# Designing a nanobody against SO_1163

Our target was the UPF0250 protein SO_1163, from Gammaproteobacteria.

Target sequence: MLNTKFDELMEFPCAFPFKVVGDAHETLTDRVVAVVQKHAPGDYSPTVKASSKGSYYSVTIRVTVTSKDHIETLYTELANIEGVRRVL

Starting nanobody, numbered sequentially like the target: EVQLVESGGGLVQTGGSLRLSCTASGSISSLYFMGWYRQVPGTQYELVAGILSYGFEIYEDSVKGRFTISRDNAKNTLYLQMNSLKPEDTGMYYCAGEYLDEPDRSWGQGTQVTVSS

Structure prediction before any mutation:
């Protein structure tokens, strides 16, 4: 599912922005934070913006990641959230 | 809204190479994500390759090792180098761009890639 060439470009730990785009629902942000907390406990202040038509939300959350595997786990788990359309 | 224009498509034989270009009307340095999608007639769009502003590259399994995405911020251009082309790579290739905090995505008009046996 996720194919990356990440190892050559980053030093860990680092702050990594995850962008989650999903169906517009009042619980989306809380569900994103819950997944992030499971894999990277911390204090989070994600930003949320609605699409121009209002059908989607974009949730941006910055997470300190410790390895390529940590990033890939977060991508996989965030993509599994119900109503999520893409994770970048 | 950034405007994206693709070029470089064409007809090529199996085993050949093509380089697609996607030029932006504005600075691409502010785009968090840029990527190439393709559509074979009668199918859904699929991500071929993507690149994040930090240089993080994403490839579909079927193109890994054969295609290379890159971007040149000074030229406001995204590239897709396509090597060892196969007939199944045939399709319309679209450039897409997305800002970090914006759910809406910008799309190019597409460029046709046709790989003959």
């Amino acid at each position: 599912m996720l194919n990356t060439k990440f190892d050559e470009l980053m030093e860990f730990p680092c702050a990594f922005p995850f962008k989650v785009v999903g169906d517009a629902h009042e619980t989306l942000t809380d569900r994103v934070v819950a997944v992030v907390q499971k894999h990277a406990p911390g204090d989070y202040s994600p930003t949320v913006k609605a699409s121009s038509k209002g059908s989607y939300y974009s949730v941006t959350i910055r997470v300190t990641v410790t390895s390529k595997d940590h990033i890939e786990t977060l991508y996989t788990e965030l993509a599994n959230i119900e109503g999520v359309r893409r994770v970048l | 809204e950034v405007q994206l224009v693709e070029s470089g498509g064409g007809l090529v034989q199996t085993g050949g190479s093509l380089r697609l270009s996607c030029t932006a009307s504005g600075s691409i340095s502010s785009l968090y994500f840029m990527g190439w999608y393709r559509q074979v007639p009668g199918t859904q769009y699929e991500l071929v390759a993507g690149i994040l502003s930090y240089g993080f590259e994403i490839y579909e399994d079927s193109v890994k090792g054969r295609f290379t995405i890159s971007r040149d911020n000074a030229k406001n251009t995204l590239y897709l180098q396509m090597n060892s082309l196969k007939p199944e790579d045939t399709g319309m290739y679209y450039c897409a761009g997305e800002y970090l905090d914006e759910p809406d995505r910008s799309w190019g008009q597409g460029t046709q890639v046709t790989v003959s046996s």

Every structure and binding effect you will meet here was computed, not measured in a laboratory.

## 1. L52N

We began in the binder's CDR2, where Leu52 rested against the target's Leu88. The L52N variant was predicted to bind more strongly than the starting design, and it was carried forward. The pose shifted, Asn52 hydrogen-bonded to the target's Tyr75, and the binder's Tyr54 reached the target's Met10. A small amide may have suited the spot beside that tyrosine hydroxyl better than a hydrocarbon.

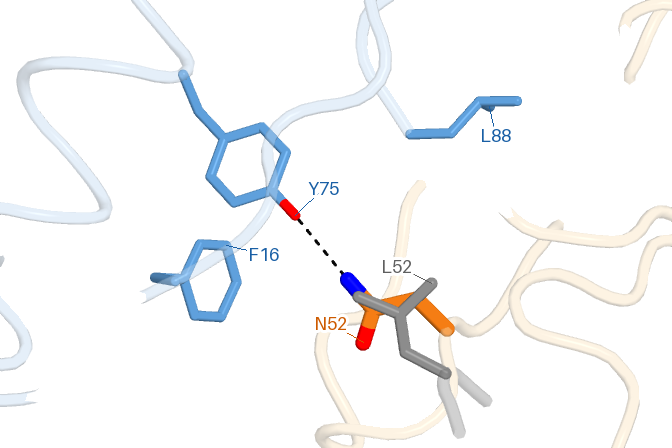
L52N with the target's Phe16, Tyr75 and Leu88, showing the old side chain in gray, the new in orange and target residues in blue. These views use one predicted model apiece and draw its polar contacts as dashes; the discussion ignores those that don't recur across predictions.

## 2. N52R and L100I

Binder Asn52 bonded to target Tyr75, while Leu100, in CDR3, touched target Pro17 and Thr60. In predicted binding, substituting both made the binder inferior to the best design so far. Arg52 kept the Tyr75 bond and added contacts with target Phe16, Pro17 and Leu88, but the pose moved and Ile100 lost Pro17. Extra contacts, you see, did not guarantee a better prediction.

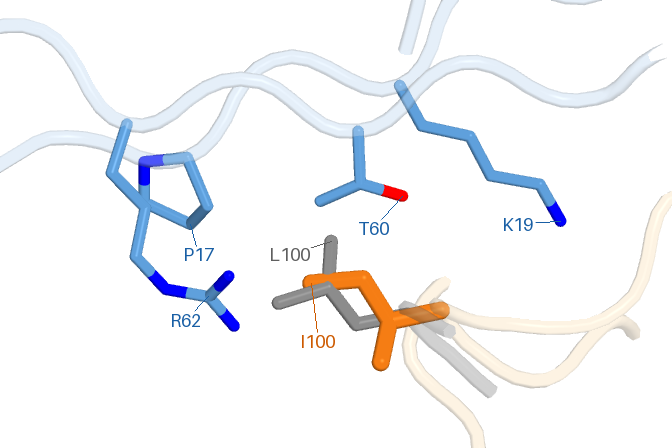
L100I with the target's Pro17, Lys19, Thr60 and Arg62.

## 3. L100I

Now take L100I alone, replacing the leucine that lay on target Pro17 and Thr60. Its predicted binding was weaker than that of the best design so far. Isoleucine kept the same packing partners and the backbone hydrogen bond to Thr60, so the contacts offered no explanation. Perhaps branching closer to the backbone fitted less comfortably.

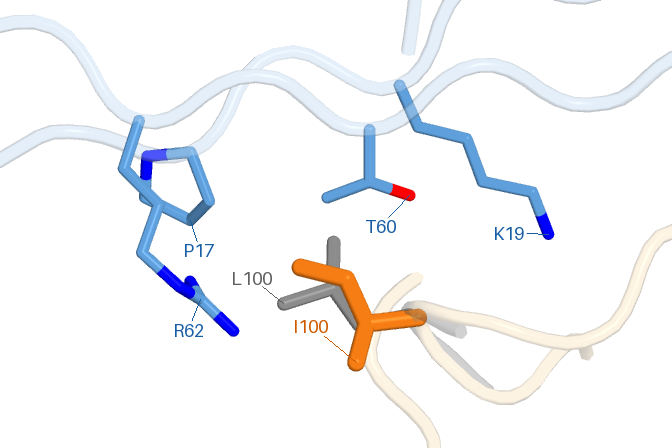
L100I beside target residues Pro17, Lys19, Thr60 and Arg62.

## 4. P103T

Further along CDR3, Pro103 lay against the target's Lys49, Ala50 and Ser51. The binder bearing P103T was predicted to stick less well than the best design so far. Thr103 kept those partners, reached target Ser58 and bonded to the Lys49 backbone, but the salt bridge from binder Glu102 to Lys49 disappeared. The new hydroxyl may have disturbed that neighboring charge pair.

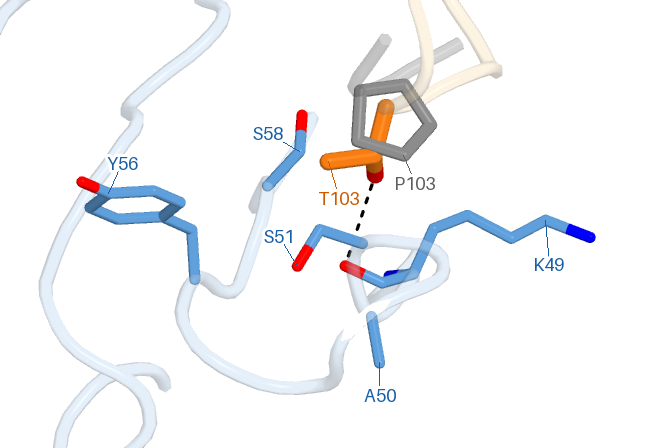
P103T with the target's Lys49, Ala50, Ser51, Tyr56 and Ser58.

## 5. Y32L and F33L

In CDR1, Tyr32 hydrogen-bonded to the target backbone at Pro17 and Leu88, and Phe33 leaned on Leu88. The variant with leucine at both positions was predicted to bind far less strongly than the best design so far. No reliable pose emerged. Leucine has neither a hydroxyl nor a flat ring, and either loss could have mattered.

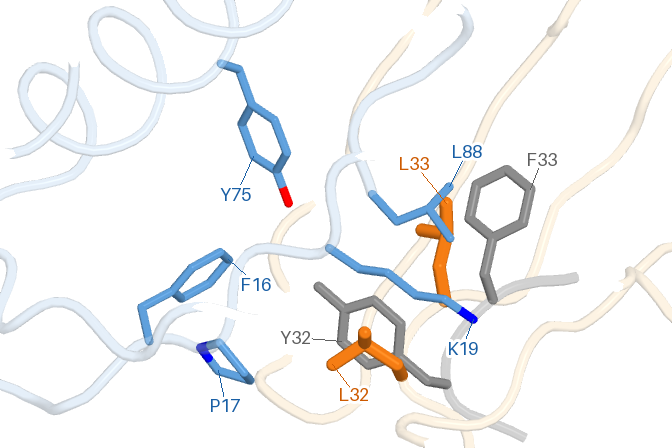
Y32L and F33L with the target's Phe16, Pro17, Lys19, Tyr75 and Leu88.

## 6. S53G

Ser53, in CDR2, had no consistent contact with the target. In terms of modelled binding, S53G left the binder inferior to the best design so far. Glycine made no lasting contact either, yet the pose shifted and binder Tyr32 lost its bond to target Leu88. Glycine's flexibility may have loosened the loop.

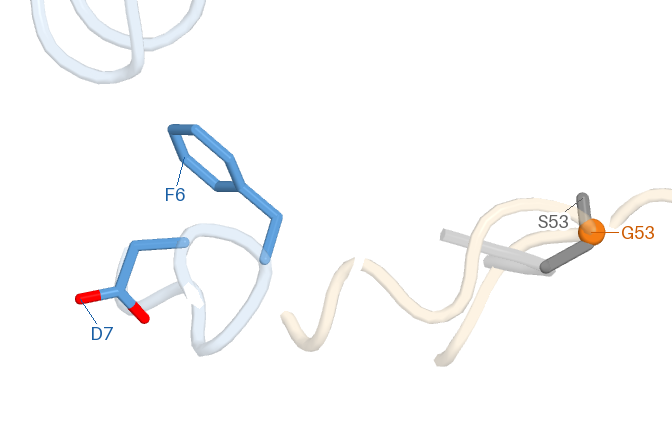
S53G with the target's Phe6 and Asp7.

## 7. Y54F and D101L

Binder Tyr54 covered target Met10, Phe16 and Pro17, and the backbone of binder Asp101 bonded to target Lys49. With Y54F and D101L together, computed binding was far weaker than that of the best design so far. The model could not place the binder with confidence. Both substitutions removed polar groups, but we could not separate their effects.

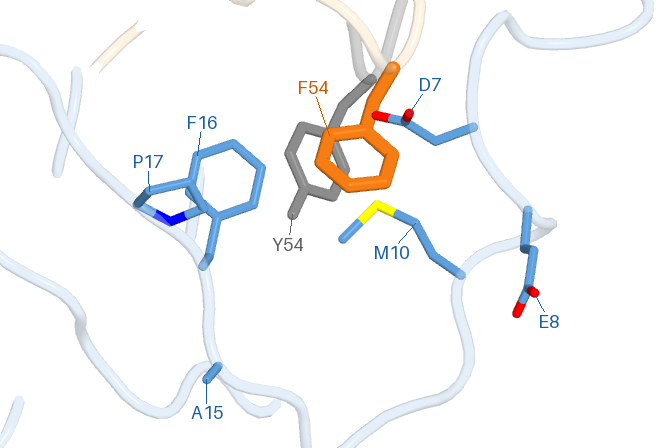
Y54F, laid onto the earlier design's pose, with the target's Asp7, Glu8, Met10, Ala15, Phe16 and Pro17.

## 8. I28F and R105Q

Neither Ile28 in CDR1 nor Arg105 in CDR3 touched the target consistently. The binder bearing I28F and R105Q was expected to stick less well than the best design so far. Phe28 stayed out of contact, while Gln105 met target Arg86 in a shifted pose. Removing a positive charge near an arginine sounds helpful, and the contacts did not clearly explain the decline.

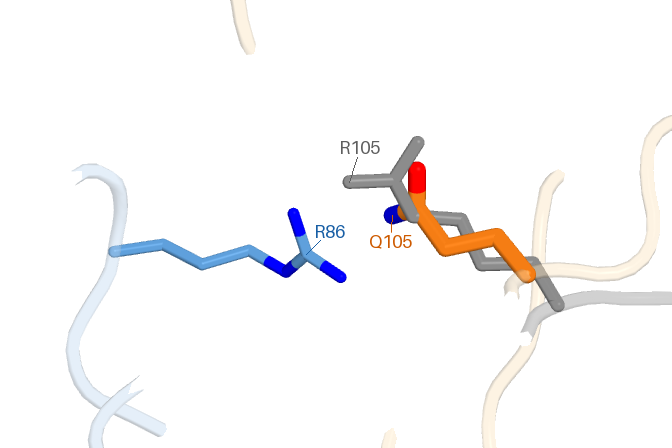
R105Q with the target's Arg86.

## 9. N52L, Y54R and R105L

Here the substitutions replaced binder Asn52, bonded to target Tyr75; Tyr54, lying on target Met10, Phe16 and Pro17; and Arg105, which lacked a regular partner. This variant was expected to bind much less strongly than the best design so far. Its placement was uncertain. Putting a charge on that nonpolar patch was a plausible cause, though the variant also undid L52N.

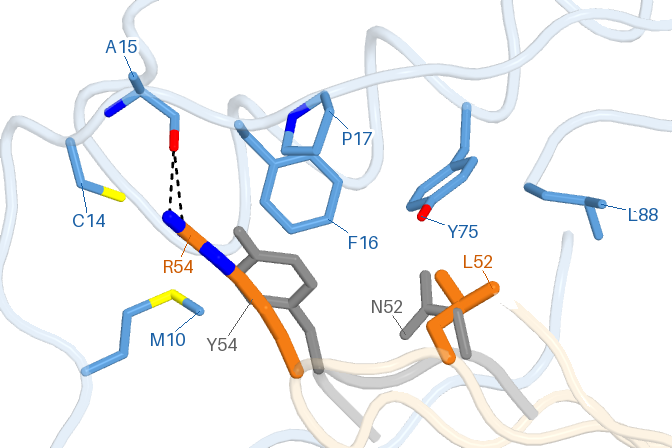
Y54R and N52L with the target's Met10, Cys14, Ala15, Phe16, Pro17, Tyr75 and Leu88.

## 10. S29G and L100F

Ser29, in CDR1, had no stable target contact, whereas Leu100 sat on target Pro17 and Thr60. S29G with L100F was predicted to make the binder far inferior to the best design so far. There was no trustworthy pose to inspect. The ring may have been too bulky for leucine's place, or glycine may have unsettled CDR1.

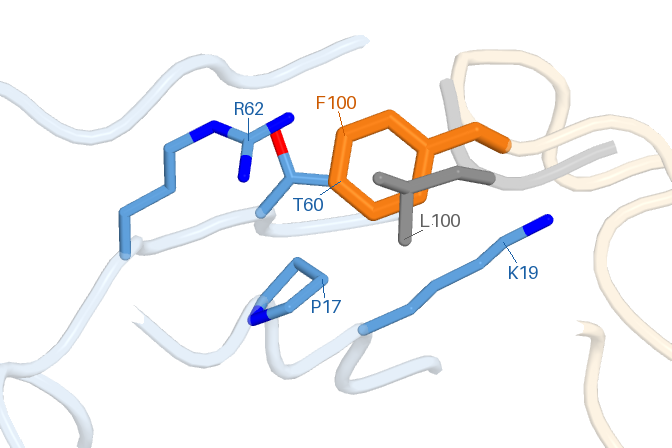
L100F with the target's Pro17, Lys19, Thr60 and Arg62.

## 11. Y32H, Y54F and E98K

Binder Tyr32 bonded to the target backbone, Tyr54 covered the patch around target Phe16, and Glu98 in CDR3 formed a salt bridge with target Lys19. After all three substitutions, predicted binding was far weaker than that of the best design so far. No convincing complex formed in the model. E98K would set positive against positive, although the tyrosine substitutions could share the blame.

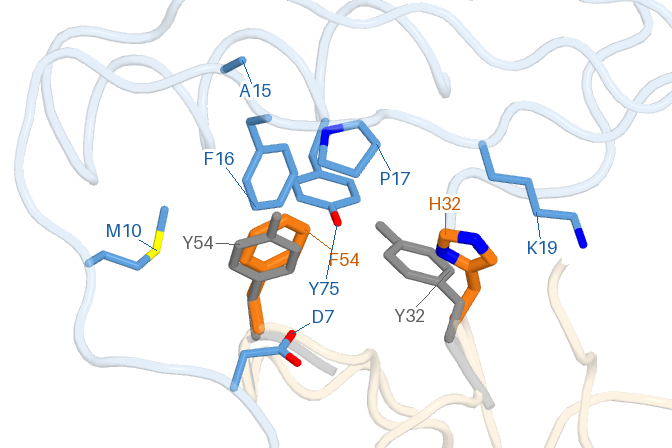
Y54F and Y32H, laid onto the earlier design's pose, with the target's Asp7, Met10, Ala15, Phe16, Pro17, Lys19 and Tyr75.

## 12. D104S

Asp104, in CDR3, hydrogen-bonded to the side chain and backbone of Ser52, in a target loop. The binder bearing D104S was predicted to stick far worse than the best design so far. Ser104 merely grazed target Arg86, and neighboring Pro103 lost target Ala50. Serine apparently lacked the carboxylate's reach and ability to hold that loop.

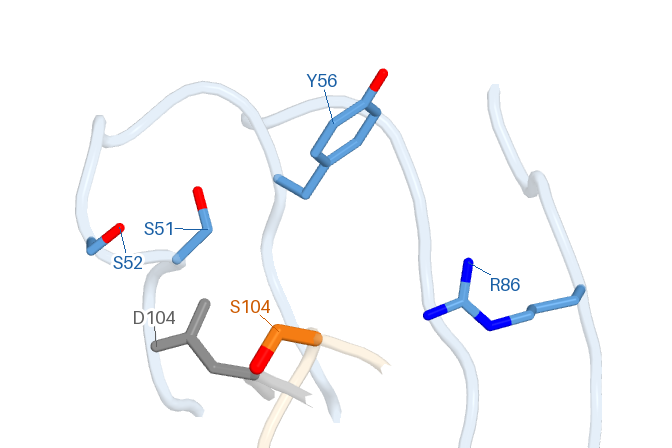
D104S with the target's Ser51, Ser52, Tyr56 and Arg86.

## 13. N52T

We returned to binder Asn52 and its bond to target Tyr75. The N52T variant was predicted to bind less strongly than the best design so far. Threonine found no lasting partner, the pose moved, and binder Tyr54 lost target Met10. Polarity alone seemed insufficient, so asparagine's length and shape may have counted too.

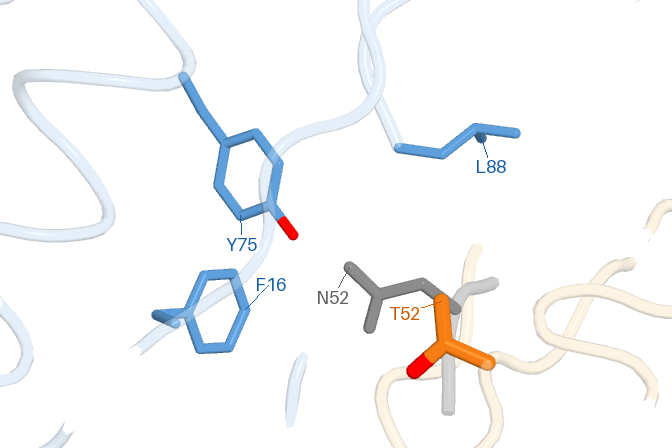
N52T with the target's Phe16, Tyr75 and Leu88.

## 14. F56T

Phe56, in CDR2, nestled against the target's Phe16 and Ile71. In terms of predicted binding, F56T made the binder inferior to the best design so far. Thr56 touched target Phe6 and Tyr75 instead. A short, polar side chain was likely a poor filler for this hydrophobic space.

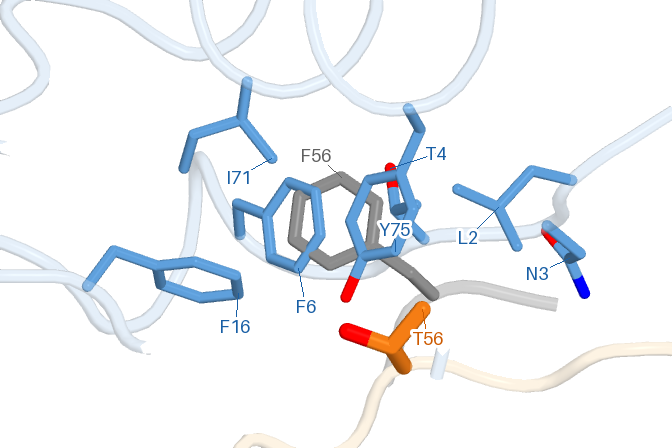
F56T with the target's Leu2, Asn3, Thr4, Phe6, Phe16, Ile71 and Tyr75.

## 15. D104L

Next, leucine replaced binder Asp104, the hydrogen-bonding partner of target Ser52. Computed binding for D104L was far weaker than that of the best design so far. No dependable pose was found. Leucine roughly matches aspartate in shape but has no side-chain acceptor, so, together with D104S, this pointed to the carboxylate itself.

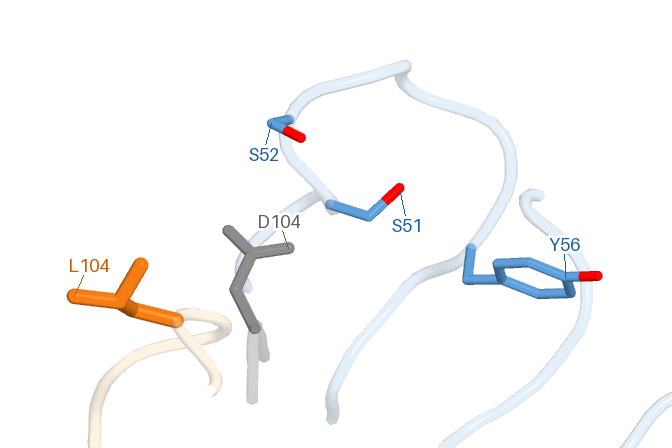
D104L with the target's Ser51, Ser52 and Tyr56.

## 16. F56Y, L100A and R105Y

Binder Phe56 touched target Phe16 and Ile71, Leu100 touched target Pro17 and Thr60, and Arg105 had no settled contact. The binder bearing all three substitutions was expected to stick far worse than the best design so far. Its pose remained unresolved. Alanine would give up much of leucine's packing, but no substitution was isolated here.

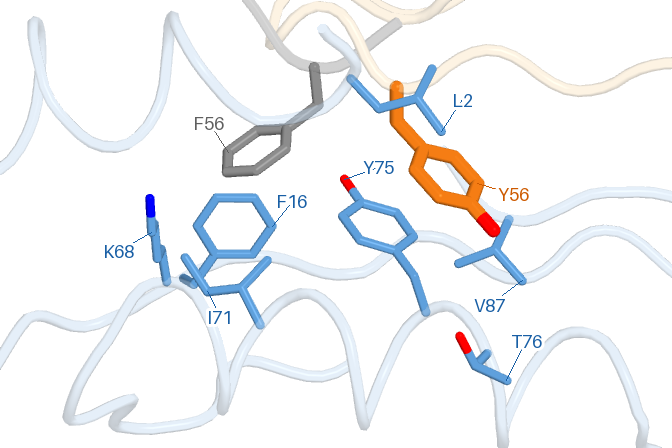
F56Y with the target's Leu2, Phe16, Lys68, Ile71, Tyr75, Thr76 and Val87.

## 17. F56M and I58K

In CDR2, Phe56 met target Phe16 and Ile71, and Ile58 met target Leu88. The variant with F56M and I58K was predicted to bind more strongly than the best design so far, and both substitutions were carried forward. Met56 kept the old partners and added target Thr4, Phe6 and Tyr75, while Lys58 bonded to the backbone of target Val87. Binder Glu98 regained a salt bridge to target Arg86, although binder Asn52 lost its Tyr75 bond. Methionine's adaptable chain, lysine's hydrogen bond, or both may have helped.

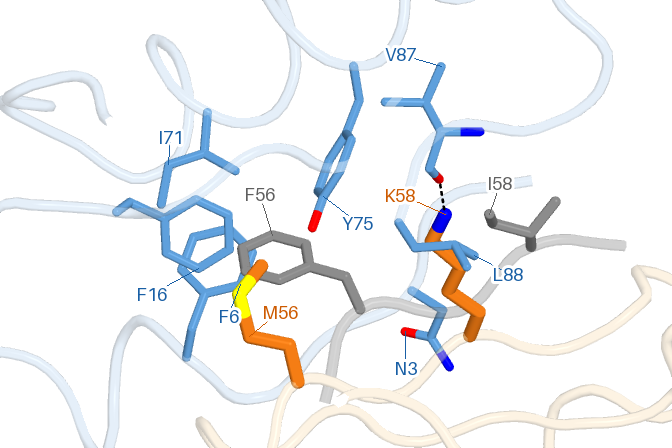
F56M and I58K with the target's Asn3, Phe6, Phe16, Ile71, Tyr75, Val87 and Leu88.

## 18. Y54I, Y99E and E102Y

Binder Tyr54 lay on target Phe16 and Pro17. In CDR3, Tyr99 and Glu102 made backbone hydrogen bonds to target Lys19, and Glu102 also paired with target Lys49. In modelled binding, the three substitutions made the binder far inferior to the best design so far. No credible pose appeared. Losing the ring at 54 or the salt bridge at 102 could have contributed, as could the added charge at 99.

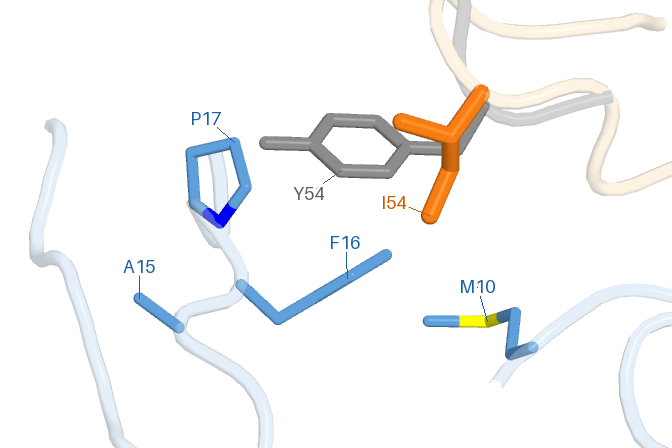
Y54I, laid onto the earlier design's pose, with the target's Met10, Ala15, Phe16 and Pro17.

## 19. M56Y, D101T and P103V

Binder Met56 lay among target Thr4, Phe6, Phe16, Ile71 and Tyr75. Asp101 bonded to target Thr60, and Pro103 touched target Lys49, Ala50, Ser51 and Ser58. With all three substituted, predicted binding was stronger than that of the best design so far, and the variant was kept. The binder's Tyr56 packed against target Phe6, Lys68, Ile71 and Tyr75 and hydrogen-bonded to target Glu72. Thr101 made a backbone bond to target Ser58, and Val103 lay on the target's Ser51, Tyr56, Tyr57 and Ser58.

Tyrosine plausibly suited a hydrophobic site with an acidic rim, though the credit could not be divided. Notice that it had also appeared in variant 16, in different company, so it could not be judged from that combination.

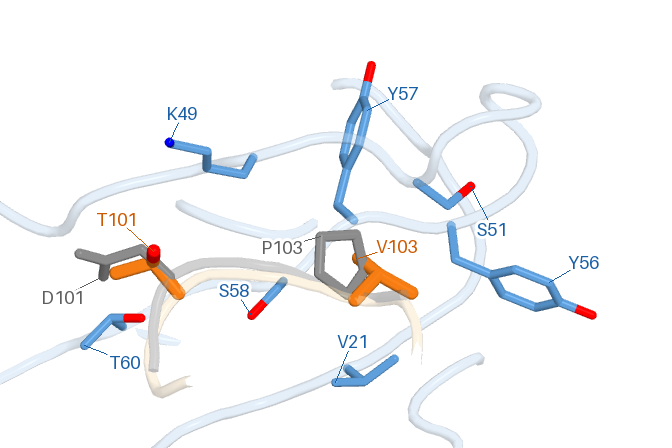
P103V and D101T with the target's Val21, Lys49, Ser51, Tyr56, Tyr57, Ser58 and Thr60.

## What this target wants from a binder

Variant 19 was the best overall, carrying L52N, F56Y, I58K, D101T and P103V relative to the start. It was predicted to bind far better than the starting design, with a moderately confident interface.

Final sequence: EVQLVESGGGLVQTGGSLRLSCTASGSISSLYFMGWYRQVPGTQYELVAGINSYGYEKYEDSVKGRFTISRDNAKNTLYLQMNSLKPEDTGMYYCAGEYLTEVDRSWGQGTQVTVSS

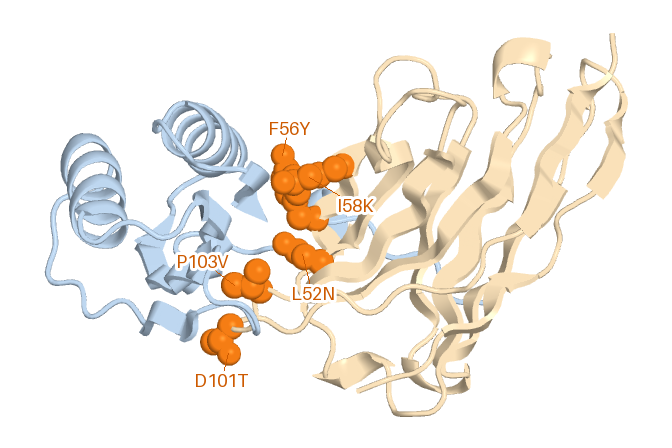
The whole final complex, with the target in pale blue, the binder in pale orange and side chains that differ from the start as orange spheres.

So what did the predictions favor? In CDR3, the clearest preference was for binder Asp104, holding the target's Ser52 loop. Leucine at 100 suited target Pro17 and Thr60 better than its isomer did. The best design also kept Glu98 and Glu102 against the target's positive Lys19, Arg86 and Lys49. It had a small nonpolar residue at 103 and backbone hydrogen bonds from binder positions 99 through 103 to the target's strands.

In CDR2, the predictions favored asparagine at 52, even though its Tyr75 bond did not persist, and a large, mostly nonpolar side chain at 56, against the target helix bearing Ile71 and Tyr75. Binder Lys58, reaching the target's Val87 backbone, was favored only as part of a pair. The binder's aromatic Tyr32, Phe33 and Tyr54 covered the surface around target Phe16, Pro17 and Leu88. Every variant that altered them fared far worse, though each carried more than one substitution.

The predictions argued against removing the carboxylate at binder position 104, and against isoleucine at 100, glycine at 53, and threonine at 52, 56 or 103. Less directly, they discouraged giving up those aromatic rings or the glutamates facing the target's positive charges.